# Designing a minibinder against a Sphingomonas PemK-like toxin

The target is a PemK-like, MazF-like toxin of a type II toxin-antitoxin system from Sphingomonas.

Target sequence: MEDEILRGDVVSAAIGSGFGGKPRPFIAVQSDRYPTDRVILVGCTSVIDAQFPFRPVLLPLPTNGLELRCQVMIDIPVSSYRSKISRRIGRLNASELAEIDSALLIVLGFADV

Starting binder, 63 residues: NREEIKKLLKKAIELLRKQYGDEEAEAQERIKSLEEMVEDNEEDEESVIEYLRIKIAILKLAQ

Modelled complex:
């Protein structure tokens, strides 16, 4: 059985036309308290664009399973069935996840910035 | 203004060290990347200032 996908997991998934349909890394950001059929994810792109300063940058680390430096598209959250996730490739450490949390709060308008 | 950029960059570096570990390789790589972004965009000071202010806000909230 595949392990349950938990908040902060880095997963490989091929989600929709919005991401070209190729497998790419996503971060699970949905609370573990709500194990719904779909999970809220944010995608990673290897295109580092300074015009999106609100997007955190992640480094490739053995623990997170990323192969390249990427921007996390926290401004384009997606909902995907858990069955469409190919595999878990890693997990964010606490410092990485805290930065993602802060960026989400700011982009979603919960913080004054 | 070059003085404001220097001030903001110092603050962002301080926050990166706190967030990712003062002596950790991850913190140093992130600092180097930030310094390169500022240097690569130095001709557009308003954009650099905005970029740094937003990064600072995110890092402060994460602390």
């Amino acid at each position: 059985m595949e392990d349950e996908i938990l908040r902060g997991d880095v997963v490989s998934a091929a989600i929709g036309s919005g991401f070209g349909g190729k497998p790419r890394p996503f971060i699970a950001v949905q609370s573990d308290r709500y194990p719904t059929d779909r999970v809220i994810l944010v995608g990673c792109t290897s295109v580092i664009d300074a015009q999106f300063p609100f997007r955190p940058v992640l480094l490739p680390l053995p623990t997170n399973g990323l192969e390249l430096r990427c921007q996390v598209m926290i401004d384009i959250p997606v909902s995907s069935y858990r069955s469409k996730i190919s595999r878990r490739i890693g997990r964010l450490n606490a410092s990485e996840l805290a930065e993602i949390d802060s960026a989400l709060l700011i982009v979603l308008g919960f913080a004054d910035v | 203004n070059r003085e404001e950029i220097k001030k903001l960059l110092k603050k962002a570096i301080e926050l990166l060290r706190k967030q990712y570990g003062d002596e950790e390789a991850e913190a140093q790589e992130r600092i180097k990347s930030l310094e390169e972004m500022v240097e690569d965009n130095e001709e557009d000071e308003e954009s650099v200032i905005e970029y740094l202010r937003i990064k600072i806000a995110i890092l402060k909230l994460a602390q």

Every structure and outcome here comes from computation, and no binding has been measured.

## Helix 2 and helix 3 at the target's loops

Step 1. What happens with R30->L, in the binder's second helix?

Result: The mutation is expected to help greatly, and it becomes the running best. R30 lies against target L59, hydrogen bonds to the backbone of target V57 and forms a salt bridge with target E99. Leucine gives up the polar contacts and rests on both V57 and L59, a plausible match for these hydrophobic side chains. Binder E26 also gains contacts with target L61, N93 and E96, so the benefit may partly reflect how the whole helix settles.

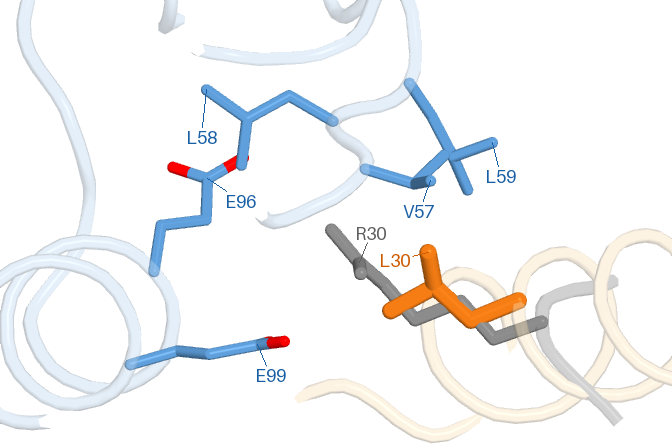
R30->L near target V57, L59 and E99, with the old side chain in gray, the new one in orange and target residues in blue. Throughout, dashed lines are the polar contacts of just the one model drawn; some don't hold up in repeat predictions, and the text doesn't count them.

Step 2. How do R2->K in helix 1 and S47->K and K55->Q in helix 3 fare together?

Result: The set is predicted to be beneficial and is carried forward. Binder position 2 has no lasting contact with the target before or after. K47 reaches target A50, which the shorter serine does not. At position 55, lysine's hydrogen bond to the backbone of target R55 gives way to one from glutamine to the backbone of target P53. A neutral amide suits exposed backbone, but the gain cannot be assigned to any one mutation.

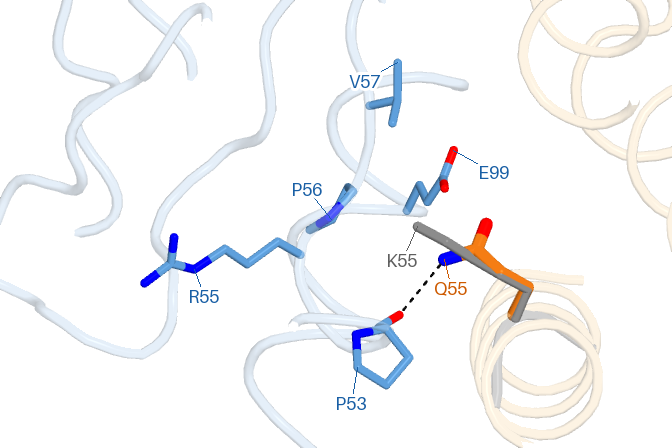
K55->Q beside target P53, R55 and V57.

Step 3. What does an aromatic ring do in helix 2, with L30->Y?

Result: It is predicted to be strongly deleterious, so L30 stays. Tyrosine trades the contact with target V57 for one with L58, and hydrogen bonds to target E96 and the backbone of L59. Meanwhile, binder E26, E29 and S33 lose their packing against target E96, L59 and R69, respectively. The rigid ring may make its own contacts at the expense of the rest of the helix.

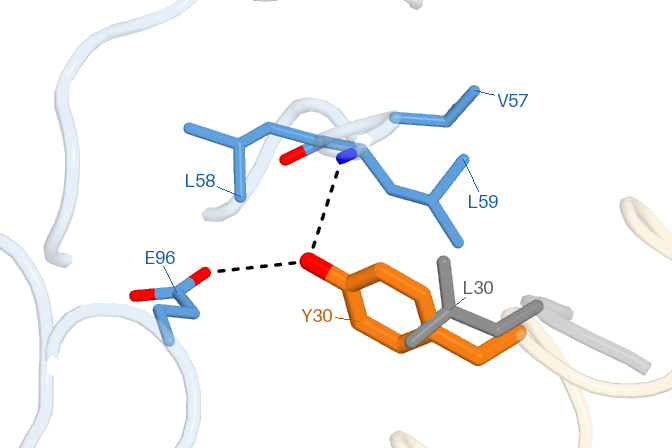
L30->Y among target V57, L58, L59 and E96.

Step 4. And what about Y51->W in helix 3?

Result: This is expected to hurt badly and is dropped. Binder Y51 covers target A50 and P53, while tryptophan keeps only P53. Binder S33 also stops packing against target R69. Aromatic rings often sit well on proline, but in this design the larger ring seems to fit the loop less well.

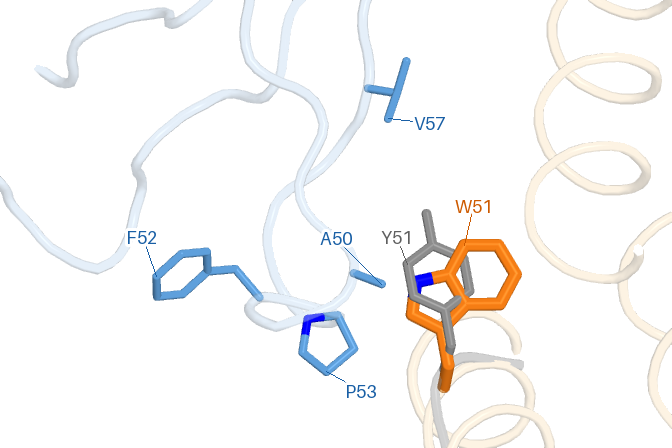
Y51->W next to target A50, F52 and P53.

Step 5. What follows from G21->A in the loop after helix 1, S33->V in helix 2 and I54->G in helix 3?

Result: Together they are expected to help, giving a new running best. Binder position 21 stays clear of the target. V33 keeps serine's packing against target R69 but cannot make its hydrogen bond. I54 presses on target P53 and F54, whereas glycine only grazes them.

Binder Q55 now adds a backbone-to-backbone hydrogen bond with target P53 and a bond to the backbone of target R55, and binder E26 picks up target L59. Removing bulk may let helix 3 approach the loop more closely, though binder A57 and I58 lose contact with target V113 and I106. None of the mutations is tested alone.

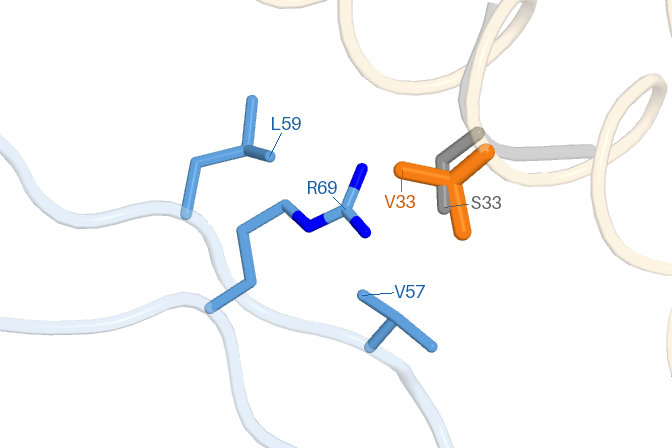
S33->V near target V57, L59 and R69.

Step 6. How does Y51->W behave in this new setting?

Result: The mutation is predicted to be neutral, and the running best keeps Y51. This time tryptophan touches both target A50 and P53, as tyrosine does, although binder E26 loses target L59 and binder M37 loses target D49. Retaining A50 may explain the contrast with step 4. The same mutation can behave differently once its neighbors change.

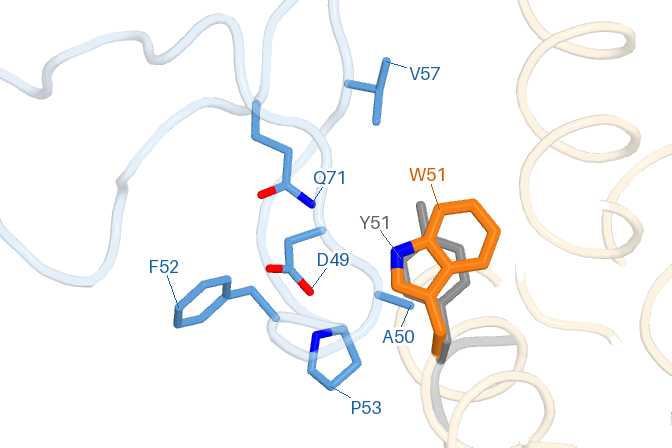
Y51->W by target D49, A50, F52 and P53.

Step 7. What if Y51->W comes with L30->K and, in helix 3, E50->S?

Result: A large deleterious effect is predicted, and the set is discarded. Binder L30 and Y51 sit on the target's loops and E50 brushes target P53, but none of their replacements holds a steady contact. Binder E26 also loses target L59, L61 and N93. The binder appears to shift its pose. A charge in place of hydrophobic L30 could contribute, but this step does not isolate it.

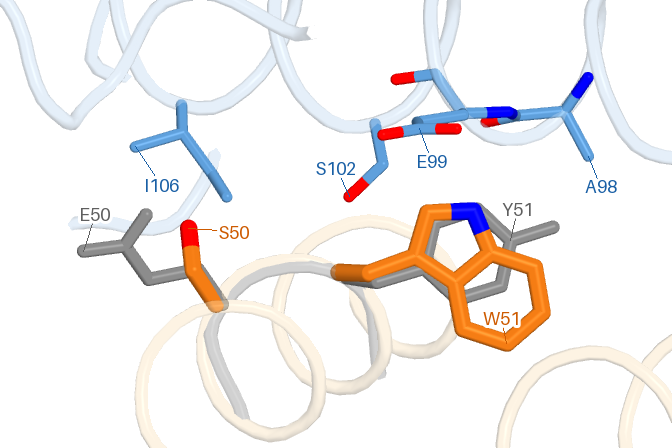
Y51->W and E50->S with target A98, E99, S102 and I106, the old binder overlaid on the new pose.

## Contacts along the target's helix

Step 8. What does Q19->N, a shorter amide at the end of helix 1, do?

Result: It is expected to hurt severely, and Q19 remains. Glutamine ties the binder to target S95, with hydrogen bonds involving both its own backbone and the serine's. The asparagine variant has no reliably predicted placement on the target. Being one carbon shorter, it may fail to reach the backbone of S95, but there are no dependable new contacts to confirm that.

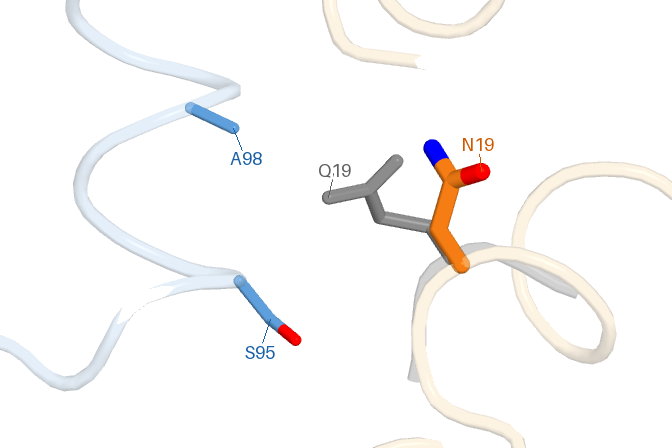
Q19->N near target S95 and A98, with the variant overlaid on the earlier design's pose.

Step 9. How do M37->A in helix 2 and I58->L and L61->E in helix 3 turn out?

Result: The trio is predicted to be highly deleterious and is not kept. In the running best, binder M37 lies along target I48, D49 and A50. Binder I58 meets target F54, E99 and A103, and binder L61 meets target S102, L105 and I106. The variant cannot be placed with confidence. Trimming methionine and putting a charge against hydrophobic L105 and I106 are both plausible causes.

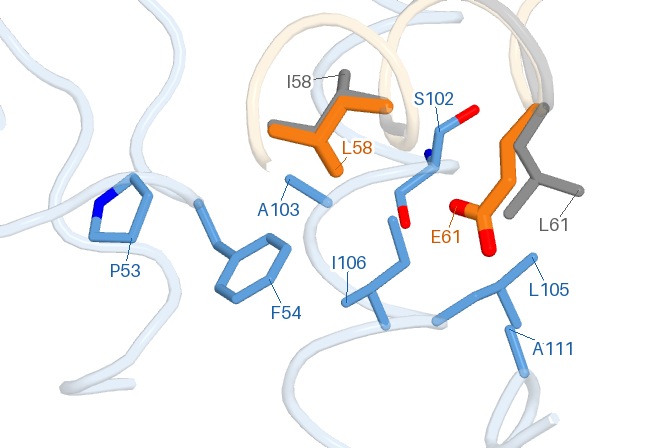
I58->L and L61->E near target F54, A103, L105 and I106, with the variant superimposed on the earlier design's pose.

Step 10. What comes of Q19->Y, E23->H in the following loop, and K47->F?

Result: These are expected to hurt a great deal, leaving the running best unchanged. Binder Q19 and E23 both hydrogen bond to target S95, while binder K47 touches target A50. With rings at all three positions, the prediction finds no trustworthy binding arrangement. Disturbing both partners of S95 may matter, although F47 cannot be ruled out.

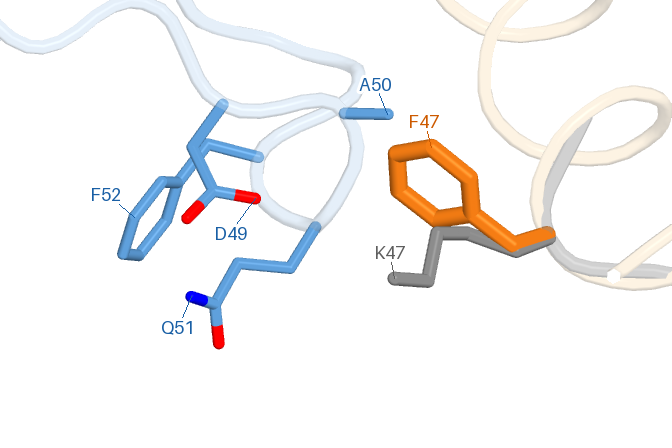
K47->F beside target D49, A50, Q51 and F52, with the variant set on the earlier design's pose.

Step 11. What about Q19->R on its own?

Result: The predicted effect is deleterious, so glutamine stays. Arginine keeps the hydrogen bond from the binder's backbone to target S95 and rests against target S95 and A98, but loses the bond to the serine's backbone. Elsewhere, binder A57 gains target V113 and binder L59 loses target E99. Taken with step 8, this suggests that glutamine's length and amide group both matter.

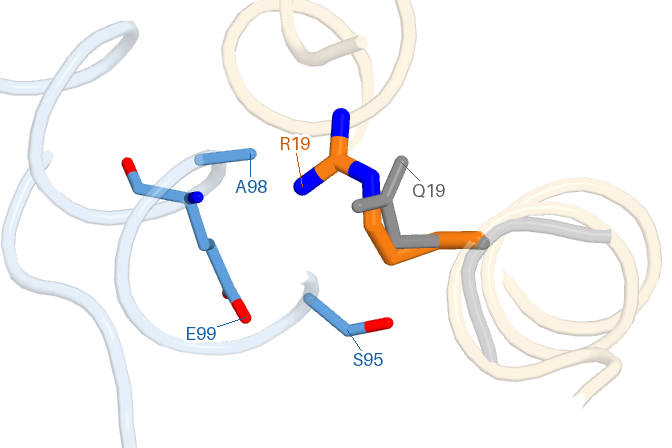
Q19->R alongside target S95, A98 and E99.

Step 12. How does helix 3 respond to Y51->H, L61->F and A62->R?

Result: The combination is expected to hurt substantially and is set aside. H51 keeps target A50 and P53 and adds a hydrogen bond to the backbone of A50. F61 keeps leucine's partners and extends to target A111. R62 stays on target A98 and forms a salt bridge with target D101, but alanine's backbone hydrogen bond to target S102 disappears. Binder E26 also loses target L59. The contacts do not clearly explain so large a decline.

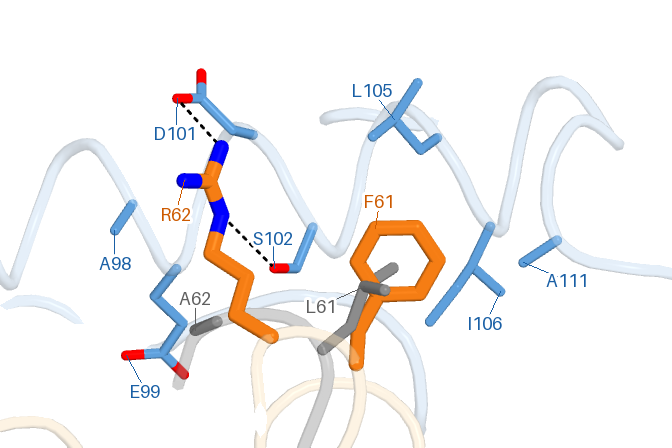
L61->F and A62->R near target A98, D101, S102, L105, I106 and A111.

Step 13. What happens with Y20->H, in the loop after helix 1, plus Y51->L and L61->A?

Result: This set is predicted to be deleterious and is not adopted. H20 preserves tyrosine's hydrogen bond to target E99 but not its packing across target S95, E96 and E99. L51 holds target A50 and lets go of P53. A61 makes a backbone hydrogen bond to target S102 but leaves L105 and I106 uncovered. Binder E23 and E26 also lose their hydrogen bonds to target S95 and N93. The smaller side chains probably bury too little surface between them.

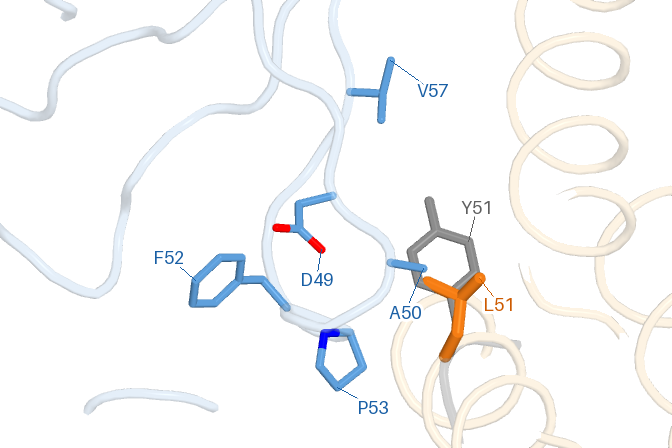
Y51->L near target D49, A50, F52 and P53.

## The V57 patch and the L105 patch

Step 14. What does restoring arginine with L30->R do now?

Result: The change is predicted to be neutral, and L30 is retained. Arginine recovers its salt bridge with target E99 and its hydrogen bond to the backbone of target V57, while binder E26 loses target L59. Unlike in the starting design, R30 also lies against both target V57 and L59, just as leucine does. Covering that pair may therefore count for more than whether the residue carries a charge.

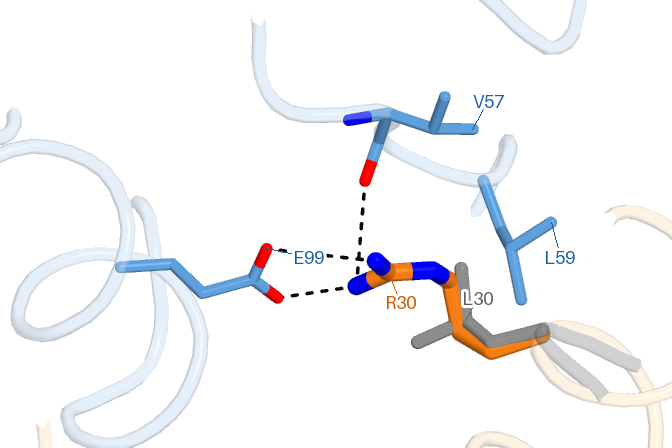
L30->R beside target V57, L59 and E99.

Step 15. How do M37->H and, in helix 3, A57->L and I58->W fare?

Result: They are expected to hurt considerably and are dropped. Binder M37 lines the target's loop from I48 to A50, binder A57 only skims target F54 and I106, and binder I58 sits against target F54, E99 and A103. No dependable pose emerges for the variant. Enlarging adjacent residues may crowd the space near F54, but the loss of methionine could also be responsible.

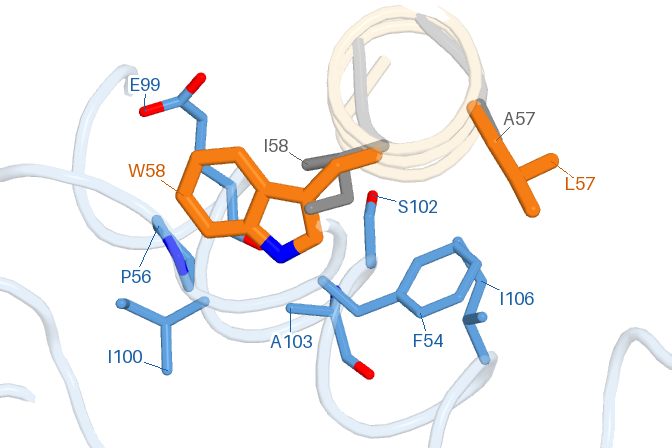
I58->W and A57->L near target F54, A103 and I106, with the variant placed on the earlier design's pose.

Step 16. What is the effect of E23->L, L30->K and L61->M?

Result: The prediction is strongly deleterious, and the running best stands. L23 cannot make glutamate's hydrogen bond to target S95 and only brushes target N93. K30 bonds to the backbone of target V57 and pairs with target E99, but keeps only L59 of leucine's packing partners. M61 retains target S102, L105 and I106 and adds A111. The lost S95 bond and reduced cover of V57 are possible causes, though neither is isolated.

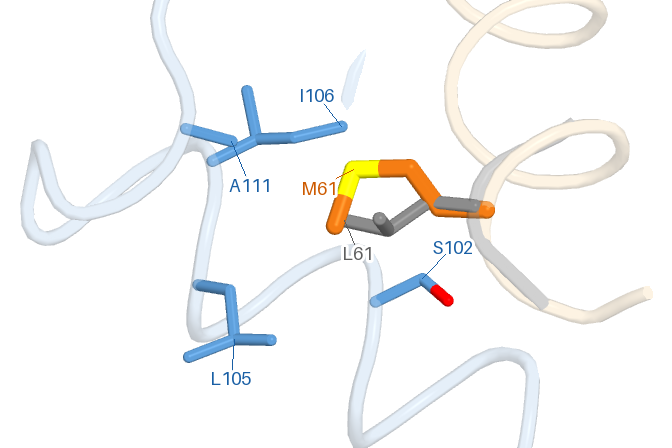
L61->M against target S102, L105, I106 and A111.

## What this target wants

The best design overall is the one from step 5, carrying R2->K, G21->A, R30->L, S33->V, S47->K, I54->G and K55->Q. It is predicted to bind far better than the start, with a confidently modelled interface.

Final sequence: NKEEIKKLLKKAIELLRKQYADEEAEAQELIKVLEEMVEDNEEDEEKVIEYLRGQIAILKLAQ

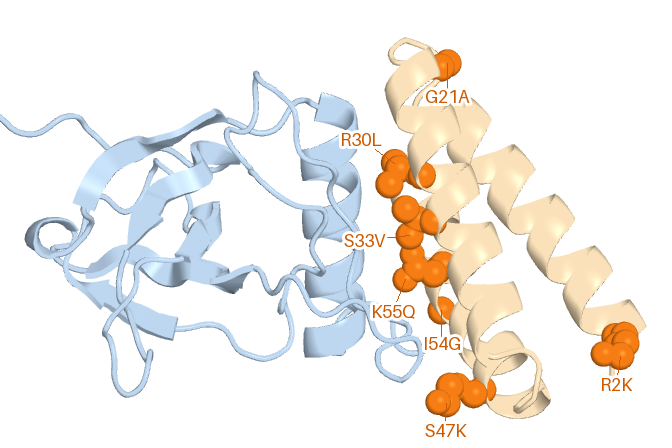
The final complex, with the target in pale blue, the binder in pale orange and side chains that differ from the start as orange spheres.

The predictions favor a side chain at binder position 30 that covers both target V57 and L59. Leucine does so in both settings where it is compared with arginine, while arginine matches it only in the later design. At the target's helix, they favor glutamine at binder position 19 to bond with S95, supported in the model by Y20 and E23. On the target's loop around P53, binder Y51 supplies a ring and Q55 an amide for the backbone, with a small residue accepted at position 54.

Hydrophobic binder M37, I58 and L61 cover the target's I48 loop, F54 and the L105 and I106 patch. The predictions favor keeping them, though they are only ever changed in groups. They argue against tyrosine at position 30 and asparagine or arginine at 19, and show no advantage for tryptophan at 51. Less certainly, they discourage lysine at 30, extra bulk at 57 and 58, and a charge at 61.